A binder for this site on a UBN2 domain-containing protein from Nicotiana has to cover a chemically mixed helical surface. Leucine, valine and methionine side chains, which favor burial, lie among threonines, a histidine and charged groups that need water or a polar partner.

The target sequence is: MTVVQVNNKARNLLYNAISGEEYEKISSCNTTKEMWDKLEVTYEGTNKVKETHINMLVHDYELFQMKEGESIEEMFARFNKIISDLKAFGKPYSSGDQVRKVLRSLPTTWQTKVVTLESQDLNKLSYDELRGELIAFEKTHFKKTNQEEIAKENGT

The starting design, a 91-residue minibinder, is: SELIEELEEKAEALEELMDRLKDSDDPIMQELYSNVSTVYELVQKLIEKLEEDPDDEEVIEISEDVIALAEDLIELVGLILAAAEDDDDNN

Predicted structure:
């Protein structure tokens, strides 16, 4: 549907839905043409808005990194939102691209796990499997560390 | 702060319009929903960006342009919805 077709539909809707008297009460414009021109500009603006949003999402994807203090689940929630929004705009990323991007987005405290996963065939590692691997590592690593710190503090 | 409050106000108004538009079988109302939803989604993204960096000049400039567009869209879609509701009464 072209911009001209969209604007004509909006004009027909407004014409069918609004009487001349109601239109004059609401409009600050002296002509119907000014209202139609404003509607056309508004629809062109929404196309530009879509483009701007896509550009912001692409930048977010490219700059994506795990934040300090963030859990794996929180990180994946943020990444999944970016991926889902890009897919809705017709810009999907493959599972393999997503896996590689997540691995590159982890901080250096994760480097041992990252190297281990990268030594495998990443084409065999699905996005969902990666999520599970990282959650399991986080849980096991933090449990061991906390138990060791608690035992050391109790100093017995 | 003041810019985020303005964006939040527009987001609330846009969401109210989306609620009024979303249950229609009319293709024109569905198209209006799509346009309102498009602006709403960027407004939410801009709020997020400004909460992260309130002094981002590019985001501020985009936000001012989008607020102006949202005001126009809210006014025009509100007119259309008000007229459609009166039409039901005028059998």
């Amino acid at each position: 549907m072209t911009v001209v077709q969209v604007n004509n539909k909006a004009r027909n809707l407004l014409y069918n839905a609004i009487s001349g008297e109601e239109y004059e009460k609401i409009s600050s414009c002296n002509t119907t043409k000014e209202m139609w021109d404003k509607l056309e500009v508004t629809y062109e603006g929404t196309n530009k808005v879509k483009e701007t949003h896509i550009n912001m999402l692409v930048h977010d994807y490219e700059l994506f990194q795990m934040k300090e203090g963030e859990s794996i689940e929180e990180m994946f929630a943020r990444f999944n939102k970016i991926i889902s929004d890009l897919k809705a705009f017709g810009k999907p990323y493959s599972s393999g691209d997503q896996v590689r991007k997540v691995l590159r987005s982890l901080p250096t405290t994760w480097q041992t796990k990252v190297v281990t996963l990268e030594s495998q065939d990443l084409n065999k590692l699905s996005y969902d499997e990666l999520r599970g691997e990282l959650i399991a590592f986080e849980k096991t690593h933090f449990k061991k560390t906390n138990q060791e710190e608690i035992a050391k503090e109790n100093g017995t | 702060s003041e810019l985020i409050e303005e964006l939040e106000e527009k987001a609330e108004a846009l969401e109210e319009l989306m609620d009024r538009l979303k249950d229609s079988d009319d293709p024109i109302m569905q198209e209006l929903y799509s346009n309102v939803s498009t602006v709403y989604e960027l407004v939410q993204k801009l709020i997020e960006k400004l909460e992260e960096d309130p002094d981002d000049e590019e985001v501020i400039e985009i936000s001012e342009d989008v607020i102006a567009l949202a005001e126009d869209l809210i006014e025009l879609v509100g007119l259309i919805l008000a007229a459609a509701e009166d039409d039901d009464d005028n059998n």

Every structure and every effect on binding described here is a computed prediction, not a measurement. The binder's second helix runs along the target from Tyr43 to Asp60, while its third helix covers target residues including Leu14, Lys38 and Thr42. Each trial mutates the current lead, initially the starting design, and is compared with it.

What happens when lysine 49 goes to arginine and leucine 79 to lysine? The modelled interaction gets weaker. In the second helix, Arg49 keeps the salt bridge to target Asp60 and adds packing and a backbone hydrogen bond with target Met56. In the third, Lys79 loses the leucine's faint contact with target Met35. The binder also shifts, and neither mutation can be blamed alone. Both are dropped.

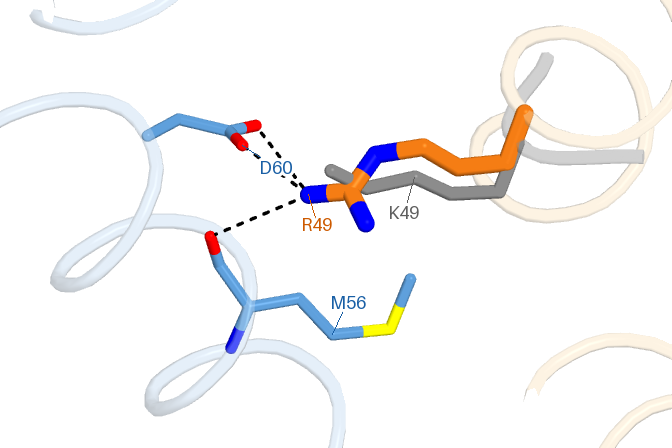
Lysine 49 to arginine beside target Met56 and Asp60, with the old side chain gray, the new one orange and target residues blue. Throughout, dashed lines are the polar contacts of just the one model drawn; some don't hold up in repeat predictions, and the text doesn't count them.

How does the design respond to changing isoleucine 28 to tyrosine? The mutation is predicted to be neutral. The isoleucine, early in the second helix, only grazes target Lys9, whereas the ring rests against both Lys9 and Leu13. Binder Leu76 loses its packing on target Lys38, which may offset the gain. The current lead stands.

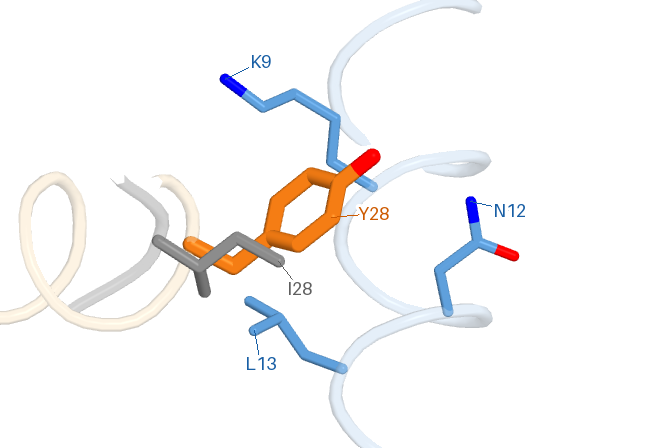
Isoleucine 28 to tyrosine, with target Lys9, Asn12 and Leu13.

What follows from aspartate 72 to glutamate together with alanine 83 to glutamine? Predicted binding stays about the same. Asp72 packs against target Lys38 and forms a salt bridge with it, and Ala83 brushes target Ala17. Neither replacement holds a steady contact, and the binder shifts. The contacts do not explain why these losses cost so little, and neither mutation is kept.

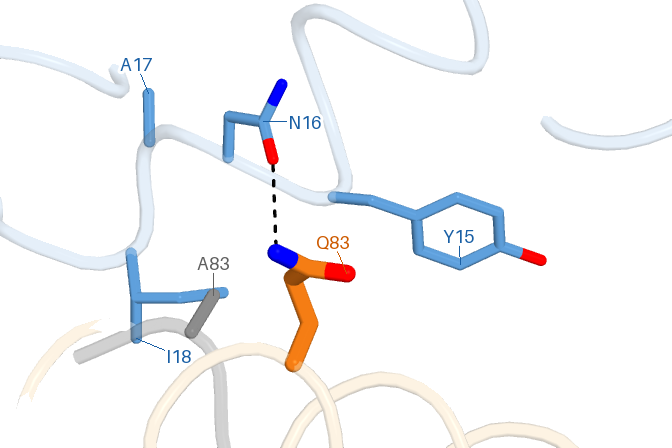
Alanine 83 to glutamine, with target Tyr15, Asn16, Ala17 and Ile18.

What is the effect of leucine 46 to aspartate with isoleucine 80 to methionine? The pair is predicted to be neutral and is set aside. Binder residue 46 trades packing on target Met56 for packing and a hydrogen bond with His53, while residue 80 moves from target Leu14 to Met35. The binder settles differently, gaining a backbone hydrogen bond between its Glu31 and target Tyr43 but losing the salt bridge from its Lys45 to target Asp60. These and other exchanges appear to balance.

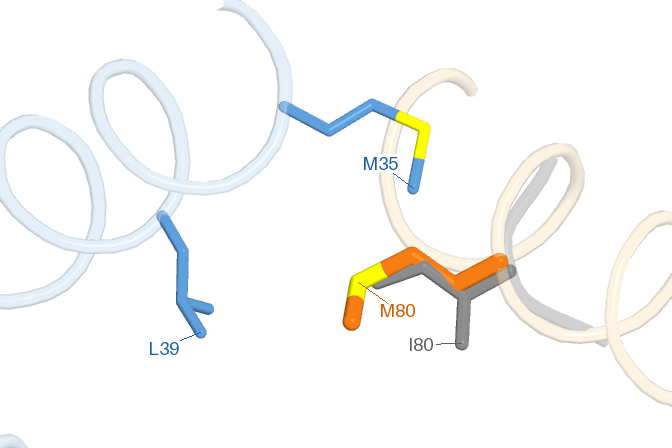
Isoleucine 80 to methionine near target Met35 and Leu39, with the old binder laid onto the new pose.

How do lysine 49 to methionine and alanine 84 to valine fare? This variant is expected to be a much weaker binder and is discarded. It cannot be placed reliably on the target. Methionine lacks the charge that pairs Lys49 with target Asp60, a plausible cause, although valine, a poorer helix former than the noncontacting Ala84, could contribute.

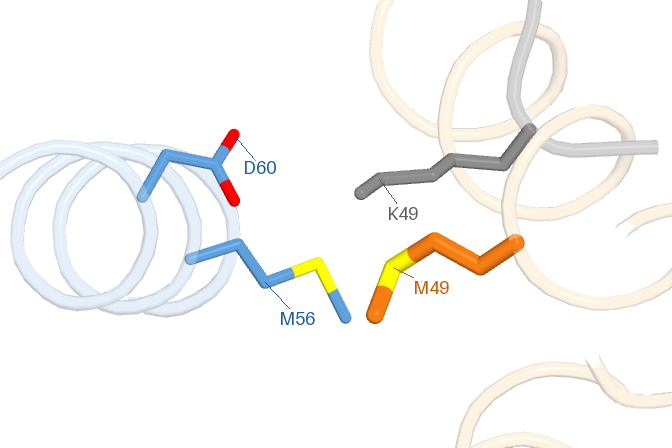
Lysine 49 to methionine, with target Met56 and Asp60.

What comes of valine 39 to phenylalanine plus leucine 69 to proline? Together they are predicted to diminish binding sharply, and no dependable complex emerges. In the current lead, Val39 touches target Thr46, and Leu69 lies over target Thr42, Gly45 and Thr46. Proline lacks the amide hydrogen needed within a helix, and phenylalanine may crowd this close approach. Either could be responsible, and neither is kept.

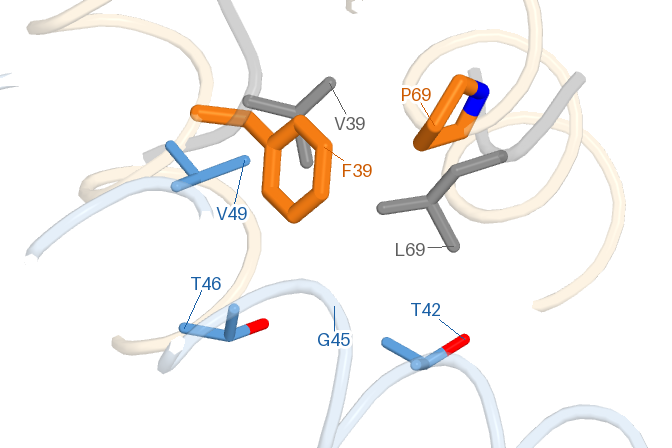
Valine 39 to phenylalanine and leucine 69 to proline, with target Thr42, Gly45, Thr46 and Val49.

What does asparagine 35 to tyrosine do alongside aspartate 87 to glutamate? The pair is expected to hurt and is dropped. Tyr35 packs on target Tyr43 and Thr46 as the asparagine does, but without its hydrogen bond to Thr46. Binder Val39 and Leu69 also lose contact with that threonine, suggesting that the rigid ring disturbs their fit. Glu87 adds only a glancing touch on target Leu13 and Asn16.

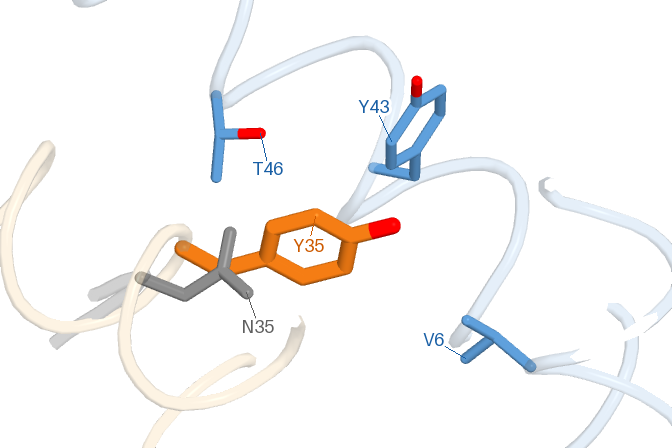
Asparagine 35 to tyrosine, with target Val6, Tyr43 and Thr46.

What about asparagine 35 to methionine alongside aspartate 89 to asparagine? The modelled interaction gets stronger. Binder Met35 also gives up the hydrogen bond while packing on target Tyr43 and Thr46, but its neighbors keep their contacts. A flexible nonpolar chain probably suits the target's ring and threonine methyl group. Residue 89 has no steady contact in either form, so methionine is the likelier contributor, though it is not tested alone. Both mutations enter the current lead.

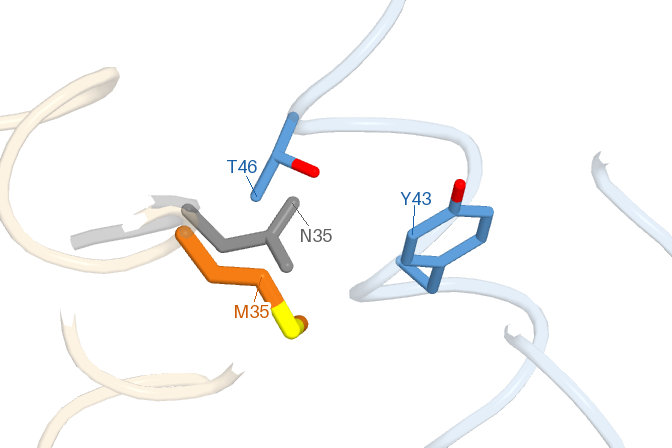
Asparagine 35 to methionine, with target Tyr43 and Thr46.

Where do isoleucine 28 to tryptophan and leucine 42 to histidine leave the design? Predicted binding hardly moves. Trp28 extends the contact with target Leu13 to Leu14 and Ala17. His42 retains the leucine's packing on target Val49, Thr52 and His53, reaches Met56 and hydrogen-bonds to His53. The cost of burying a polar ring may cancel these gains, as may binder Glu48 now sitting near the like-charged target Asp60. The current lead is unchanged.

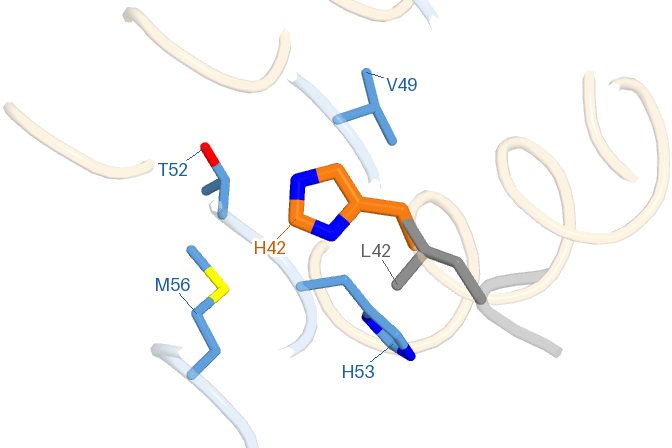
Leucine 42 to histidine, with target Val49, Thr52, His53 and Met56.

What results from methionine 35 to isoleucine with leucine 42 to tryptophan? The combination is predicted to be strongly deleterious, with no trustworthy binding arrangement. Isoleucine branches next to the backbone and may not follow methionine across target Tyr43 and Thr46. Tryptophan may be too large for the space by target Val49, Thr52 and His53. Their effects cannot be separated, and both are discarded.

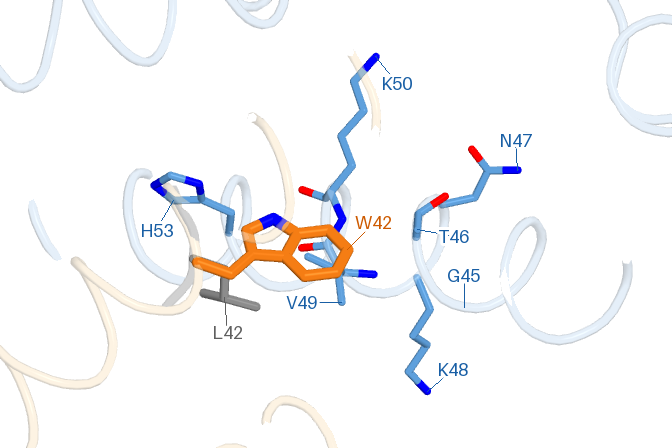
Leucine 42 to tryptophan, with the variant laid onto the earlier design's pose beside target residues Gly45 through Lys50 and His53.

How do leucine 32 to phenylalanine and leucine 42 to valine affect the interface? The modelled interaction gets far weaker. Phe32 loses the leucine's packing on target Leu13 and finds no steady substitute. The shorter Val42 still meets target Val49 and His53 but no longer reaches Thr52. Poorer packing at either position could account for the decline, and both leucines stay.

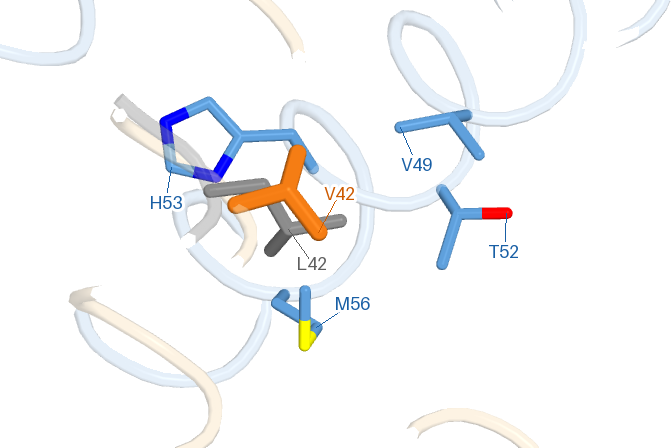
Leucine 42 to valine, with target Val49, Thr52, His53 and Met56.

What happens when lysine 45 goes to tyrosine? This mutation is predicted to boost binding, and it joins the current lead. The lysine's salt bridge to target Asp60 gives way to a hydrogen bond, and the tyrosine also bonds to the backbone of target Met56 and packs on His53, Met56 and Leu57. Binder Ile62 gains contact with target Met56 too. Tyrosine probably suits this spot because its ring covers nonpolar surface while its hydroxyl serves the polar edge.

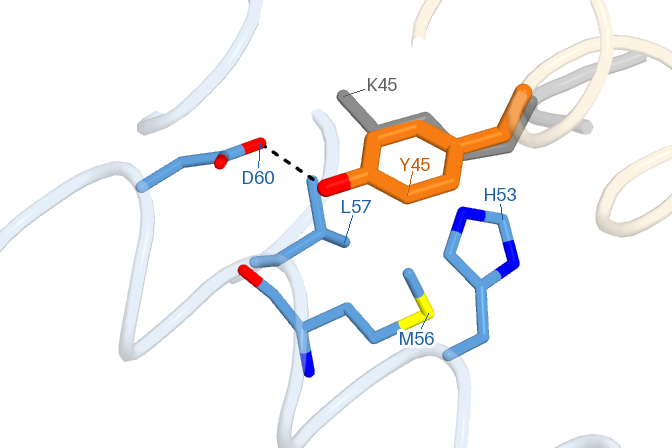
Lysine 45 to tyrosine, with target His53, Met56, Leu57 and Asp60.

What do leucine 69 to isoleucine and alanine 84 to glutamine bring? They are predicted to be neutral and are not retained. Ile69 keeps target Gly45 and Val49 but lets go of Thr42 and Thr46, while Gln84 just reaches target Ala17. Binder Val39 gains packing on target Val49, and binder Asp72 loses its packing on target Lys38. Contacts seem to be redistributed without net benefit.

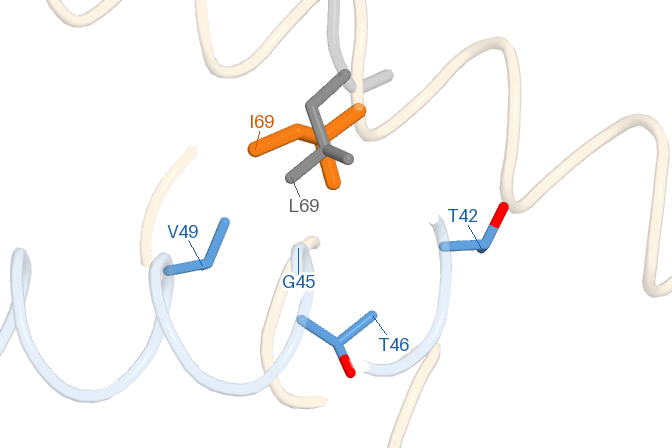
Leucine 69 to isoleucine, with target Thr42, Gly45, Thr46 and Val49.

How does isoleucine 62 to serine turn out? The variant is expected to bind about as well as the current lead, which stays. The third helix's Ile62 packs on target Thr52 and Met56, which the small serine scarcely reaches. That packing apparently contributes little.

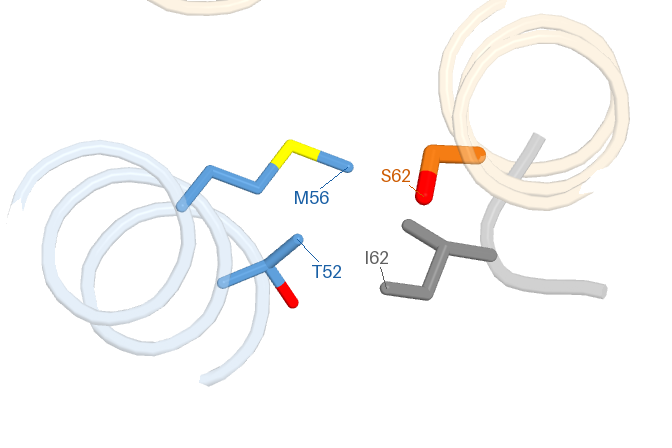
Isoleucine 62 to serine, with target Thr52 and Met56.

What is the result of leucine 42 to methionine with glutamate 48 to histidine? The pair is expected to help, and both are kept. Met42 packs on the same target residues as leucine, Val49, Thr52 and His53, perhaps fitting them more flexibly. His48 makes no steady contact, but removing the glutamate may ease repulsion from target Asp60. Elsewhere, binder Glu52 gains a salt bridge to target Lys67, and binder Leu46 loses contact with target Met56. Neither mutation can take the credit alone.

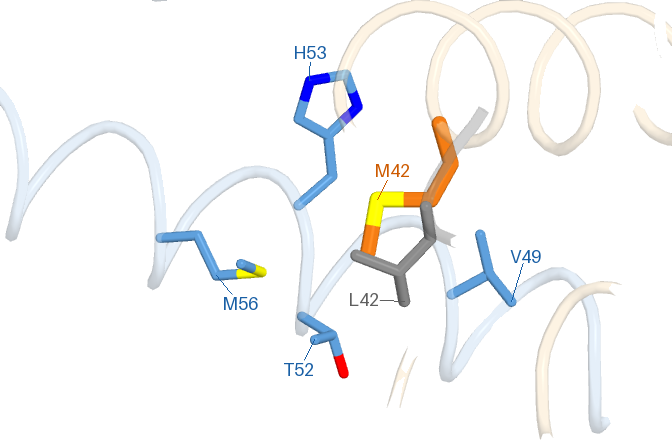
Leucine 42 to methionine, with target Val49, Thr52, His53 and Met56.

This design is the best overall, carrying Met35, Met42, Tyr45, His48 and Asn89. It is expected to be a far stronger binder than the starting design, and its interface is predicted with confidence.

Its sequence is: SELIEELEEKAEALEELMDRLKDSDDPIMQELYSMVSTVYEMVQYLIHKLEEDPDDEEVIEISEDVIALAEDLIELVGLILAAAEDDDNNN

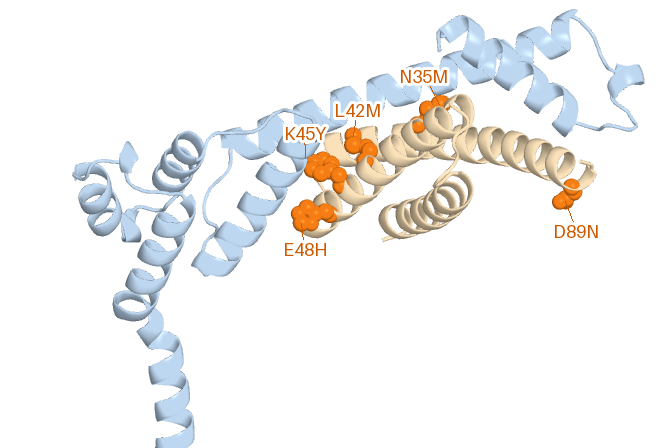
The whole final complex, with the target pale blue, the binder pale orange and side chains that differ from the start as orange spheres.

The predictions favor a binder whose second helix presents flexible nonpolar side chains to the middle of the site: methionine at 35 against target Tyr43 and Thr46, and methionine at 42 against target Val49, Thr52 and His53. The clearest preference, seen with a single mutation, is tyrosine at binder position 45, covering target His53, Met56 and Leu57 while hydrogen-bonding to Asp60. The third helix supplies aliphatic packing from positions 69, 73, 76 and 80. Complementary charges border these contacts, with binder Lys49 facing target Asp60, Glu52 facing Lys67, and Asp72 and Glu75 facing Lys38, though the bridge from position 72 appears dispensable.

Extra bulk at binder position 28 brings no predicted gain, and position 62 tolerates a small polar residue. On the evidence of paired mutations, the predictions disfavor tyrosine or isoleucine at 35, tryptophan or valine at 42, phenylalanine at 32 or 39, proline at 69, and loss of the positive charge at 49.